# Tuning a minibinder against a Plasmodium Fam-a protein

The target was a Fam-a protein from Plasmodium.

Target sequence: MSKWYITFCLFVLIVFGYMNNQVLSSSPTPYAATFISLNSNVDQGNDPENPILCSNPEEIRRATELMNEAVIHLQYHATSTDEYRLIYNSNNGASAYFKNHGGHTIIEKLNNKIPDSNKYNAIIKAICDLNRIKIVDGNVITGKVIRVYNPNLMLVQHRYRDLFGSTQKYFYALATKVEISENTTIIAYTSANINDHNCADKKFYQNTIVESANLFKTEVDSETDIRNGKLKKLFVNLLGFLIKKEDEHVDLTCVSSIYDNVSNARNPFTKMCRA

Starting minibinder sequence: SKLNPAAQALYDELKVELAEMFAEAEKHLKDQEAINRIIARYIDRMFSKMLKYEKEASKTLSEDEVDDQGQLVLEPLFKDLVPYLKRFMRKQAQ

The predicted pose of the binder on its target:
């Protein structure tokens, strides 16, 4: 219904991510790696979409507590100006920001004003639909619901192919949708300690934004290509959207902190605390 | 599906904007503030063209059809971006 606005936001973040020296430094670090390009040529697969309802009450409770924290962090990083550097501001009400939060965590923020306040529900639906997209031509992204904790709380797998490489990338994350008020919705994603059975993955991952995610442990049945290390794993500190219905427009803020961190096997905390 | 003629014209215009953005940014490889201003200007023009298309197309097409055409316009730009980004990053590293 309004998916092209999300696609355009993703395009902008990719352009800024690759053309801003402070974001890329001298290594290809894809800040925009998680942003999704939608292809209307999608062949709707006939895969049975039977996500497993979680029957473990303790896992449901812990997932709920974790994602309540993630929502608080998303609201803070979406609304705060702290540490952010303005990278771009447009006459059409779009702006992009970057920060090195605490000296160890890169956060991107894009604010965009979408004309017509009546697009509020359509924009929310378009973001949620990203979790159920199948795209078959290899240049595009798939979303898959792995486990349902409740209708607004799930574990998802996202896959995509980066612009330059043929290597497909993926992440697992918990995802939630919360109506903060009648006119305000938050959609948030965070990676936890999810055993995906990737035999090639030796990296140590620590969520430096949503700290309780580090204590949430679960496992998923991954496809053979993930288990055999054929895809590049990403880790989501925080990804999300703050959607506000205003009088004349929808205020859409996207916050992203996602990385393919190469861990220091001896002392991962030294890497995160470097001054 | 297929781009209608108005959406095809939009796509052709956005390709020109993209090419011009990189041509201008490549004149300022060591000035990140200038690069950011150039990106902002061209992104703003591209977004305005998308909004103008949406407004005009909504007079005769359903919301879903307009959205589908917008997606069909934007998706190939990700591929179009690749050679420009490769050249830009290579030149900037020199």
């Amino acid at each position: 219904m309004s998916k092209w606005y999300i696609t355009f936001c993703l395009f902008v973040l990719i352009v800024f991510g690759y053309m801003n020296n402070q974001v890329l430094s001298s290594s290809p670090t894809p800040y925009a790696a998680t942003f999704i390009s939608l292809n209307s040529n999608v062949d709707q697969g006939n895969d049975p979409e039977n996500p497993i309802l979680c029957s473990n009450p303790e896992e449901i409770r812990r997932a709920t507590e974790l994602m309540n924290e993630a929502v608080i962090h998303l609201q803070y990083h979406a609304t705060s100006t702290d540490e952010y550097r303005l990278i771009y501001n447009s006459n059409n009400g779009a702006s992009a920001y970057f920060k090195n939060h605490g000296g160890h965590t890169i956060i991107e923020k894009l604010n965009n004003k979408i004309p017509d306040s009546n697009k509020y529900n359509a924009i929310i639906k378009a973001i949620c639909d990203l979790n159920r997209i199948k795209i078959v031509d290899g240049n595009v992204i798939t979303g898959k619901v792995i486990r349902v904790y409740n209708p607004n709380l799930m574990l998802v797998q996202h896959r995509y192919r980066d612009l330059f490489g043929s290597t497909q990338k993926y992440f697992y994350a918990l995802a939630t949708k919360v109506e903060i008020s009648e006119n305000t919705t938050i959609i948030a994603y965070t990676s936890a300690n999810i055993n995906d059975h990737n035999c090639a993955d030796k990296k140590f991952y620590q969520n430096t934004i949503v700290e309780s995610a580090n204590l949430f442990k679960t496992e998923v049945d991954s496809e053979t290509d993930i288990r055999n290390g054929k895809l590049k794993k990403l880790f989501v500190n925080l990804l999300g959207f703050l959607i506000k219905k205003e009088d004349e427009h929808v205020d859409l803020t996207c916050v992203s902190s996602i990385y393919d961190n190469v861990s220091n096997a001896r002392n991962p905390f030294t890497k995160m605390c470097r001054a | 599906s297929k781009l209608n003629p108005a959406a095809q014209a939009l796509y052709d215009e956005l390709k020109v904007e993209l090419a011009e953005m990189f041509a201008e940014a490549e004149k300022h490889l060591k000035d990140q503030e200038a690069i950011n201003r150039i990106i902002a200007r061209y992104i703003d023009r591209m977004f305005s063209k998308m909004l103008k298309y949406e407004k005009e197309a909504s007079k005769t097409l359903s919301e879903d059809e307009v959205d589908d055409q917008g997606q069909l316009v934007l998706e190939p730009l990700f591929k179009d971006l690749v050679p420009y980004l490769k050249r830009f990053m290579r030149k900037q590293a020199q």

All structures and outcomes here came from comparing computed predictions, and none was measured.

## Around target Phe11

The first mutant, L77A, shortened a leucine on binder helix 3 that only grazed target Phe11. Predicted affinity fell sharply, and the binder could no longer be placed reliably on the target. So light a contact hardly explained the loss; the leucine may have supported the binder's own helical packing.

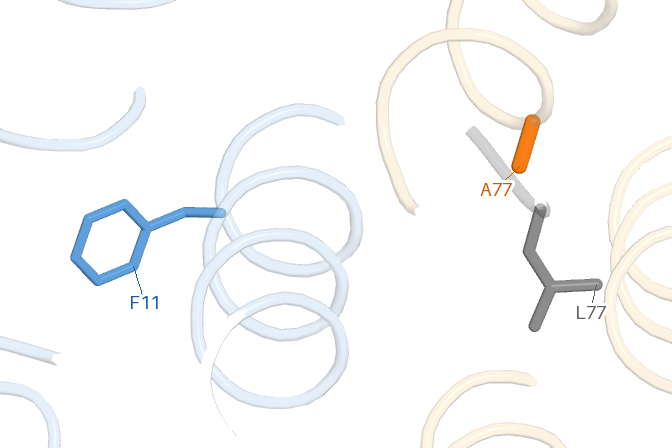
The L77A site beside target Phe11, with the old side chain in gray, the new one in orange and the target in blue. Only one of the repeated predictions is pictured each time, with dashes for its possible hydrogen bonds; only those that persist from model to model count as bonds in the text.

L18F enlarged a leucine on binder helix 1 that also just brushed target Phe11. This was a far poorer predicted binder than its parent, the starting design. No dependable complex emerged, perhaps because the rigid ring did not fit the space the leucine had occupied.

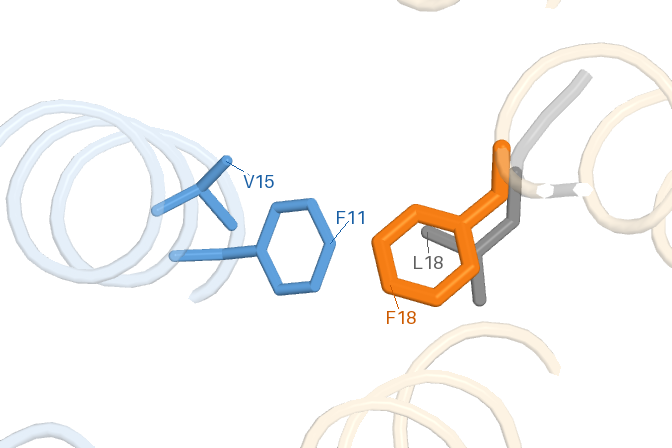
L18F with target Phe11 and Val15.

## The two ends of the target's N-terminal helix

Q71E and K79F came together on helix 3. Binder Gln71 had rested against target Lys3 and Trp4 and hydrogen-bonded to Thr7, while binder Lys79 had scarcely reached target Asn139. The modelled interface improved, and this mutant became the parent.

Binder Glu71 kept the bond to target Thr7 and added one to the backbone of Trp4, and binder Phe79 lay against target Arg161. A carboxylate suits the exposed amides at the start of a helix, and an aromatic ring pairs well with arginine, so either mutation could have been responsible.

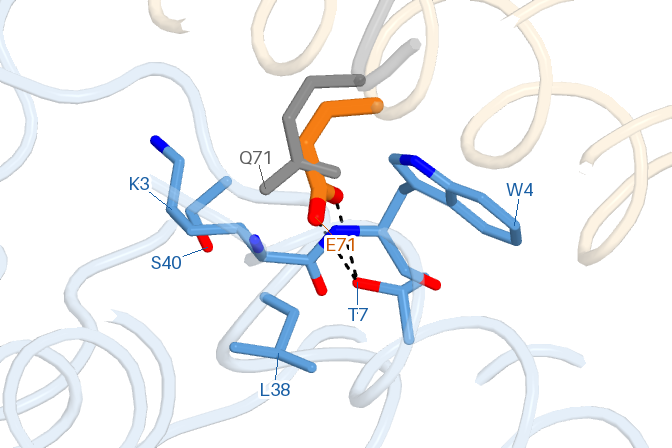
Q71E among target Lys3, Trp4, Thr7, Leu38 and Ser40.

The next mutant combined F22P and E63D. Phe22, on binder helix 1, had contacted target Met19; Glu63, on binder helix 3, had sat loosely near target Met1, Ser2 and Lys119. The pair came out far behind in the prediction, with no trustworthy binding mode. Proline was the likelier culprit because it disrupts helical hydrogen bonding, but the two were not separated.

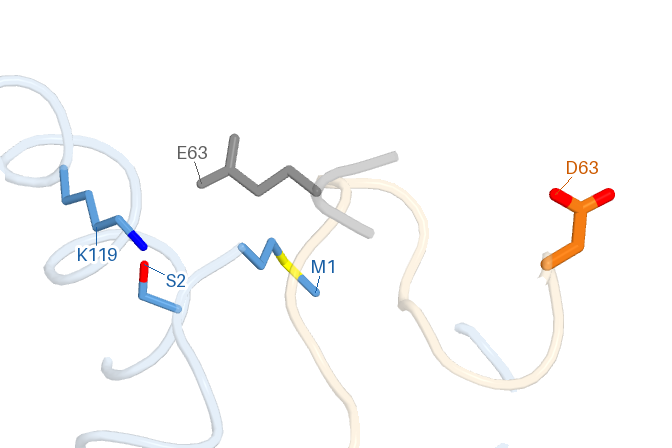
E63D superimposed on the parent's pose, near target Met1, Ser2 and Lys119.

G70L added a side chain to binder helix 3, where glycine had made only a glancing contact with target Trp4. Predicted affinity was essentially unchanged, and the parent was retained. The leucine did settle against the indole, but gains and losses elsewhere in the interface may have cancelled out.

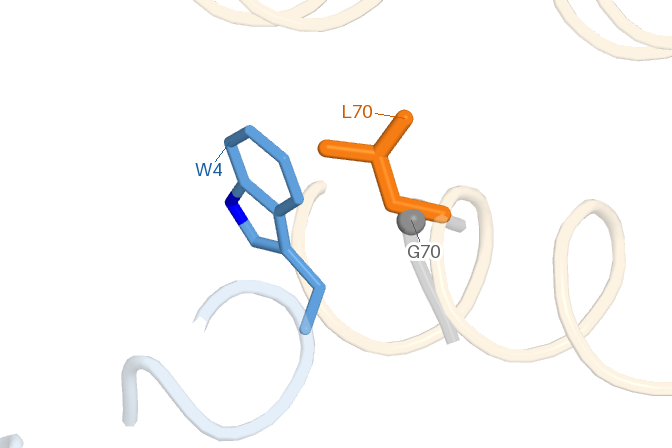
G70L next to target Trp4.

L51A trimmed a leucine on binder helix 2 that had nestled among target Trp4, Tyr5 and Pro115. The modelled interface deteriorated badly. Alanine held no consistent contact with the target, suggesting that this nonpolar patch needed leucine's reach.

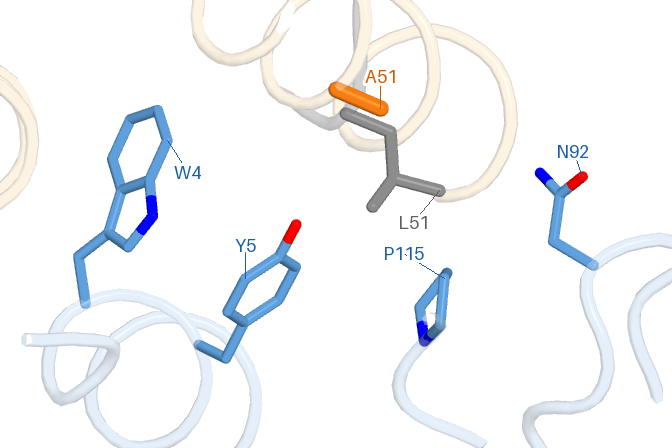
L51A with target Trp4, Tyr5, Asn92 and Pro115.

F22W put a larger ring in place of the binder phenylalanine that had leaned on target Met19. The mutant was predicted to bind much more weakly. The tryptophan lost that methionine and only skimmed target Val15, while neighbouring binder Met21 also came away from Val15. The indole was probably too bulky to sit as the phenyl ring had.

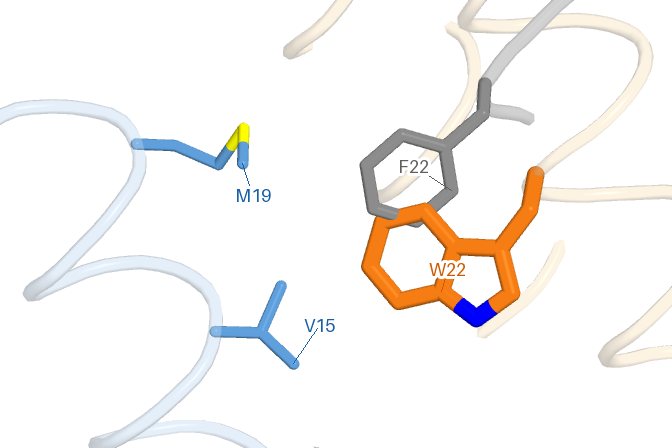
F22W beside target Val15 and Met19.

## The aromatic face and its flanking loops

L51I, E54D and K86M were made together. Binder Leu51 had contacted target Trp4, Tyr5 and Pro115. One turn along helix 2, binder Glu54 had lain against target Trp4 and Tyr5, hydrogen-bonded to both and formed a salt bridge with Lys119. On helix 3, binder Lys86 had touched target Phe164. The result was a poorer predicted binder.

Binder Ile51 hardly reached target Trp4. Binder Asp54 touched target Met1 and Trp4 but made none of the polar bonds, and binder Met86 kept the contact with target Phe164. Lost reach at positions 51 and 54 was a plausible cause, though no mutation was isolated.

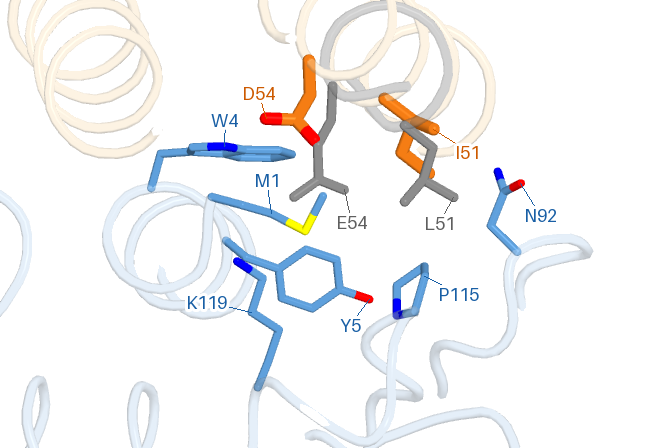
E54D and L51I with target Met1, Trp4, Tyr5, Pro115 and Lys119.

F78A removed a ring from binder helix 3 that had fitted against target Thr7, Phe11, Ile14 and Phe35. Predicted affinity fell steeply. Alanine touched only target Ile36, and binder Ile43 lost target Phe11, as might be expected if a hydrophobic space had been left underfilled.

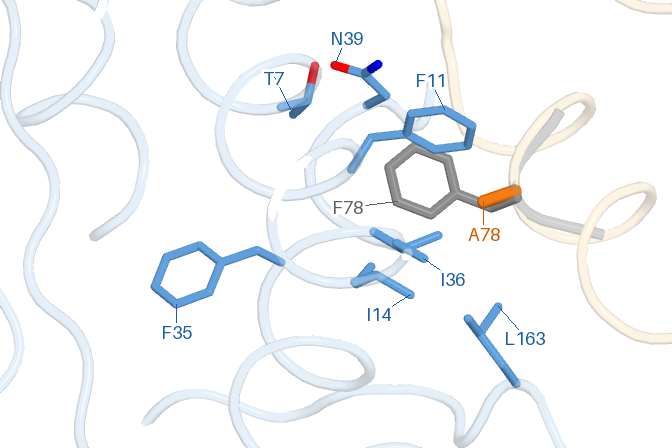
F78A among target Thr7, Phe11, Ile14, Phe35 and Ile36.

E54P replaced the binder glutamate that had linked target Trp4, Tyr5 and Lys119. It came out far behind the parent in the prediction, and no reliable docking was found. Proline cannot make those polar bonds and may also have distorted helix 2.

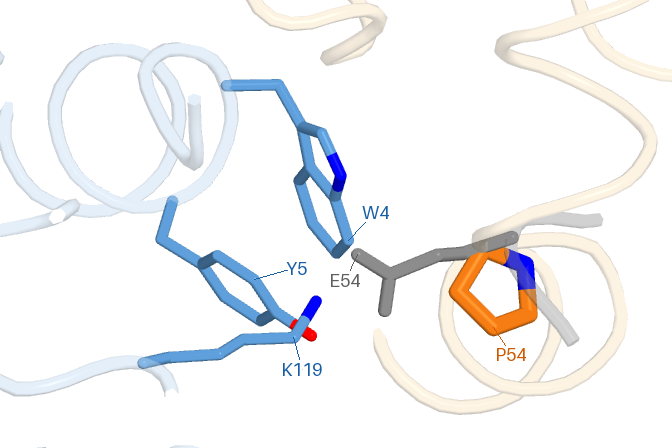
E54P superimposed on the parent's pose, with target Trp4, Tyr5 and Lys119.

E71Q, F78Q and K86R all fell on binder helix 3. Glu71 had hydrogen-bonded to target Trp4 and Thr7, Phe78 had covered the patch around target Phe11 and Ile14, and Lys86 had met target Phe164. This was a much poorer predicted binder, without a credible position on the target. Since the starting design had docked with Gln71, a polar amide in the greasy site at 78 was the stronger suspect, although K86R could not be excluded.

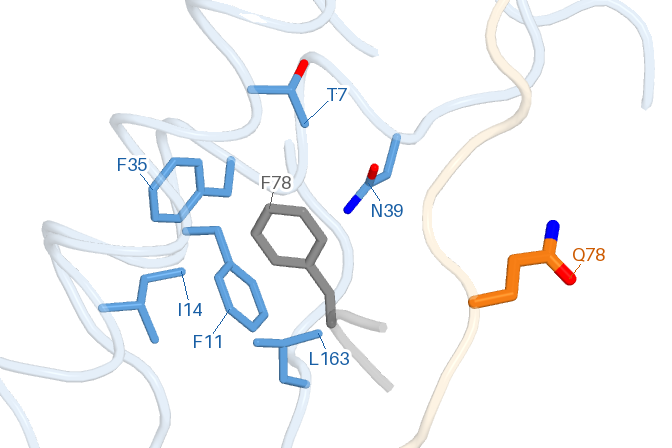
F78Q superimposed on the parent's pose, among target Thr7, Phe11, Ile14 and Phe35.

F47W enlarged a ring on binder helix 2 that had been surrounded by target Trp4, Tyr5, Phe8 and Asn92. Predicted affinity rose, and the mutation was carried forward. Tryptophan kept the same partners, presumably covering more of the aromatic cluster. Nearby, binder Asp67 and Glu71 gained contacts with target Trp4, although binder Glu54 lost its hydrogen bond to it.

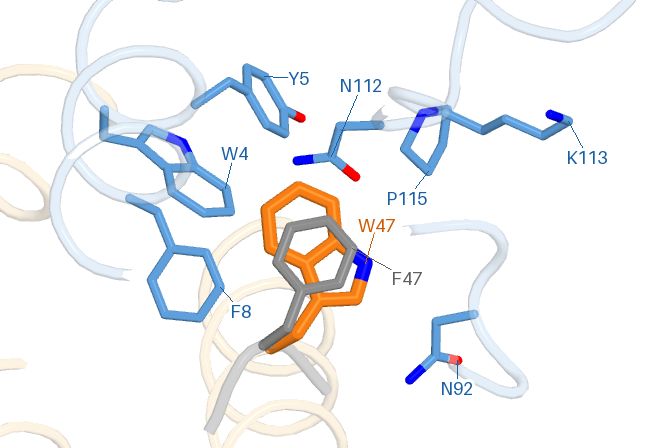
F47W with target Trp4, Tyr5, Phe8, Asn92 and Asn112.

I39A, G70L and F78M followed as one mutant. Ile39, on binder helix 2, had touched target Phe16 and Met19. Binder Gly70 had lain just within reach of target Trp4, and binder Phe78 had met target Thr7, Phe11, Ile14 and Ile36. The combination was predicted to bind more tightly and became the parent.

Binder Ala39 retained target Phe16, while binder Ile35 picked up target Met19. Binder Leu70 rested on target Trp4, and binder Met78 on target Phe11 and Ile36. Methionine probably preserved hydrophobic bulk that alanine could not. G70L alone had been neutral in an earlier parent, but the gain here could not be assigned to any single mutation.

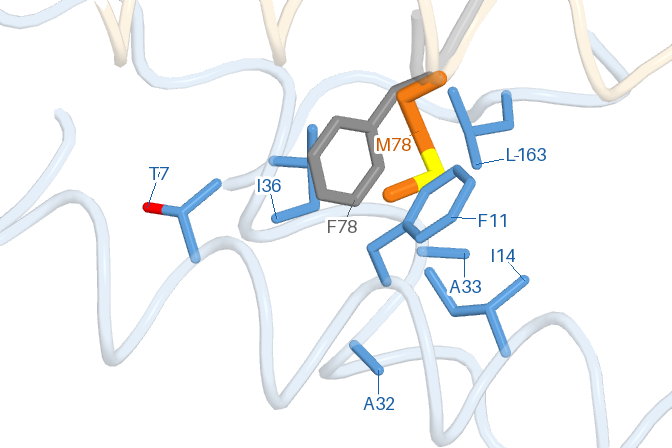
F78M among target Thr7, Phe11, Ile14 and Ile36.

## Along binder helices 2 and 3

L85V shortened a leucine on binder helix 3 that had sat against target Tyr18 and Phe164. The modelled interface deteriorated. Valine kept both partners, so the local contacts did not explain the result, though a distant hydrogen bond from binder Ser48 to target Asn92 disappeared. Valine's lower helix propensity may have contributed.

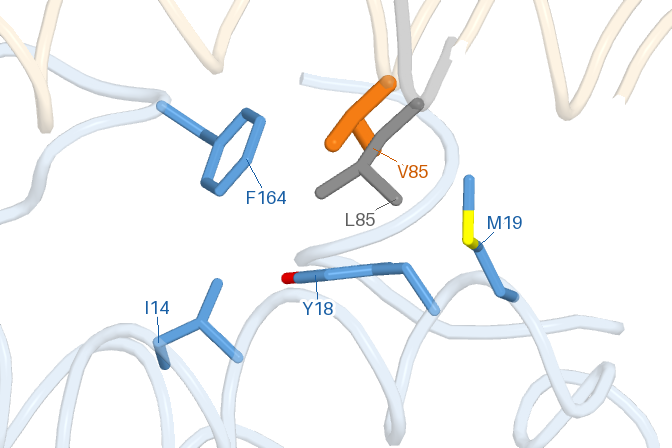
L85V with target Ile14, Tyr18, Met19 and Phe164.

W47F restored the original binder residue where tryptophan by then touched target Trp4, Tyr5, Phe8, Asn92 and Asn112. Predicted affinity fell a long way. Phenylalanine reached only target Trp4 and Phe8. Together with the forward mutation, this suggested that the larger indole filled the site better.

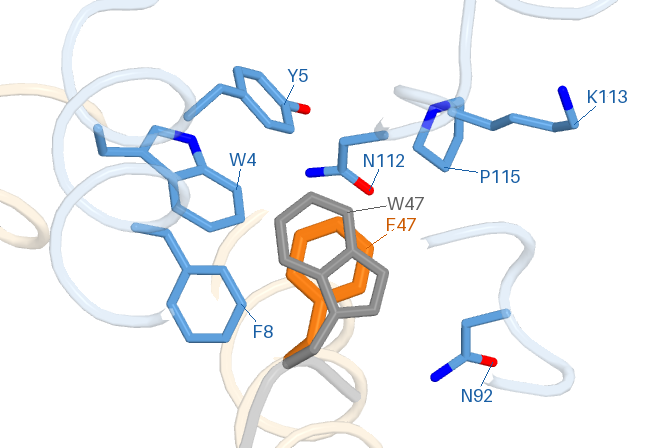
W47F with target Trp4, Tyr5, Phe8, Asn92 and Asn112.

I35F, I43M and E71Y spanned both helices. Binder Ile35 had contacted target Met19, and binder Ile43 had met target Phe8, Val12, Val15, Phe16 and Tyr88. Binder Glu71 had lain beside target Lys3, bonding to Thr7 and the Trp4 backbone. The mutant was predicted to bind more weakly and was not kept.

Binder Phe35 stayed on target Met19, but binder Met43 gave up target Phe8, Val15 and Tyr88 while gaining Phe11. Binder Tyr71 hydrogen-bonded to the backbone of target Ile36 and Ser37 instead of the N-terminal helix. Either rearrangement might have caused the decline, and the ring at 35 could not be ruled out.

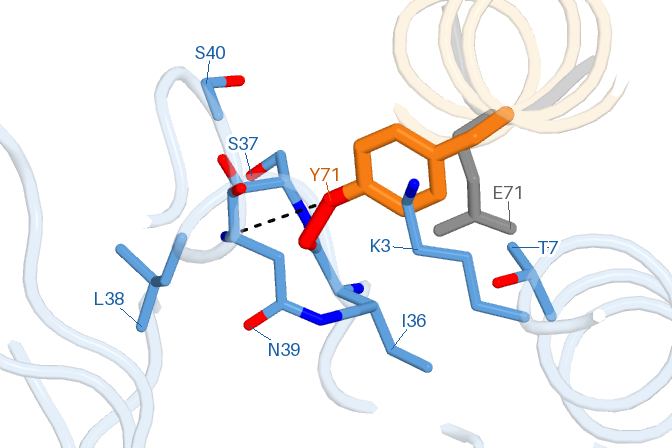
E71Y among target Lys3, Thr7, Ile36 and Ser37.

## The whole interface

The best design carried I39A, F47W, G70L, Q71E, F78M and K79F. It was a far better predicted binder than the start, with a confidently modelled interface.

Final sequence: SKLNPAAQALYDELKVELAEMFAEAEKHLKDQEAINRIAARYIDRMWSKMLKYEKEASKTLSEDEVDDQLELVLEPLMFDLVPYLKRFMRKQAQ

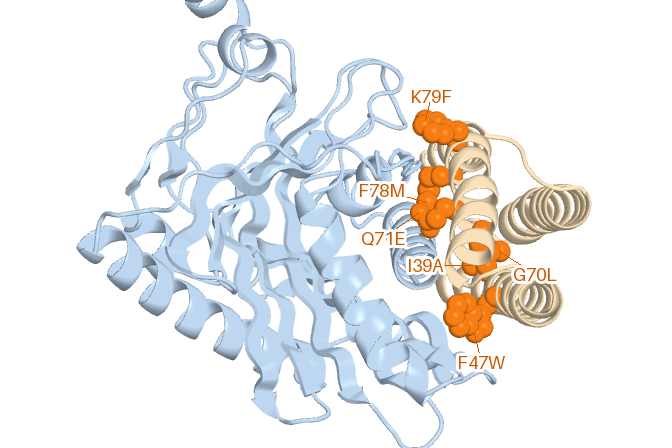
The final complex, with the target in pale blue, the binder in pale orange and side chains that differ from the start as orange spheres.

The predictions favored a binder whose helices 2 and 3 cradled the target's hydrophobic N-terminal helix. The clearest preferences were tryptophan at binder position 47 and leucine at 51, both around target Trp4. Binder position 78 called for a sizeable nonpolar side chain, phenylalanine or methionine, against target Phe11. Phenylalanine was preferred at binder position 22, and leucine at 18, 77 and 85. Glutamates at 54 and 71 supplied polar anchors near the target's N-terminus, though the evidence for them came from combined mutations or a proline substitution.

The predictions disfavored alanine at binder positions 51, 77 and 78, extra ring bulk at 18 and 22, and valine at 85. They also argued against proline within the helices and, less certainly, against a polar residue at 78.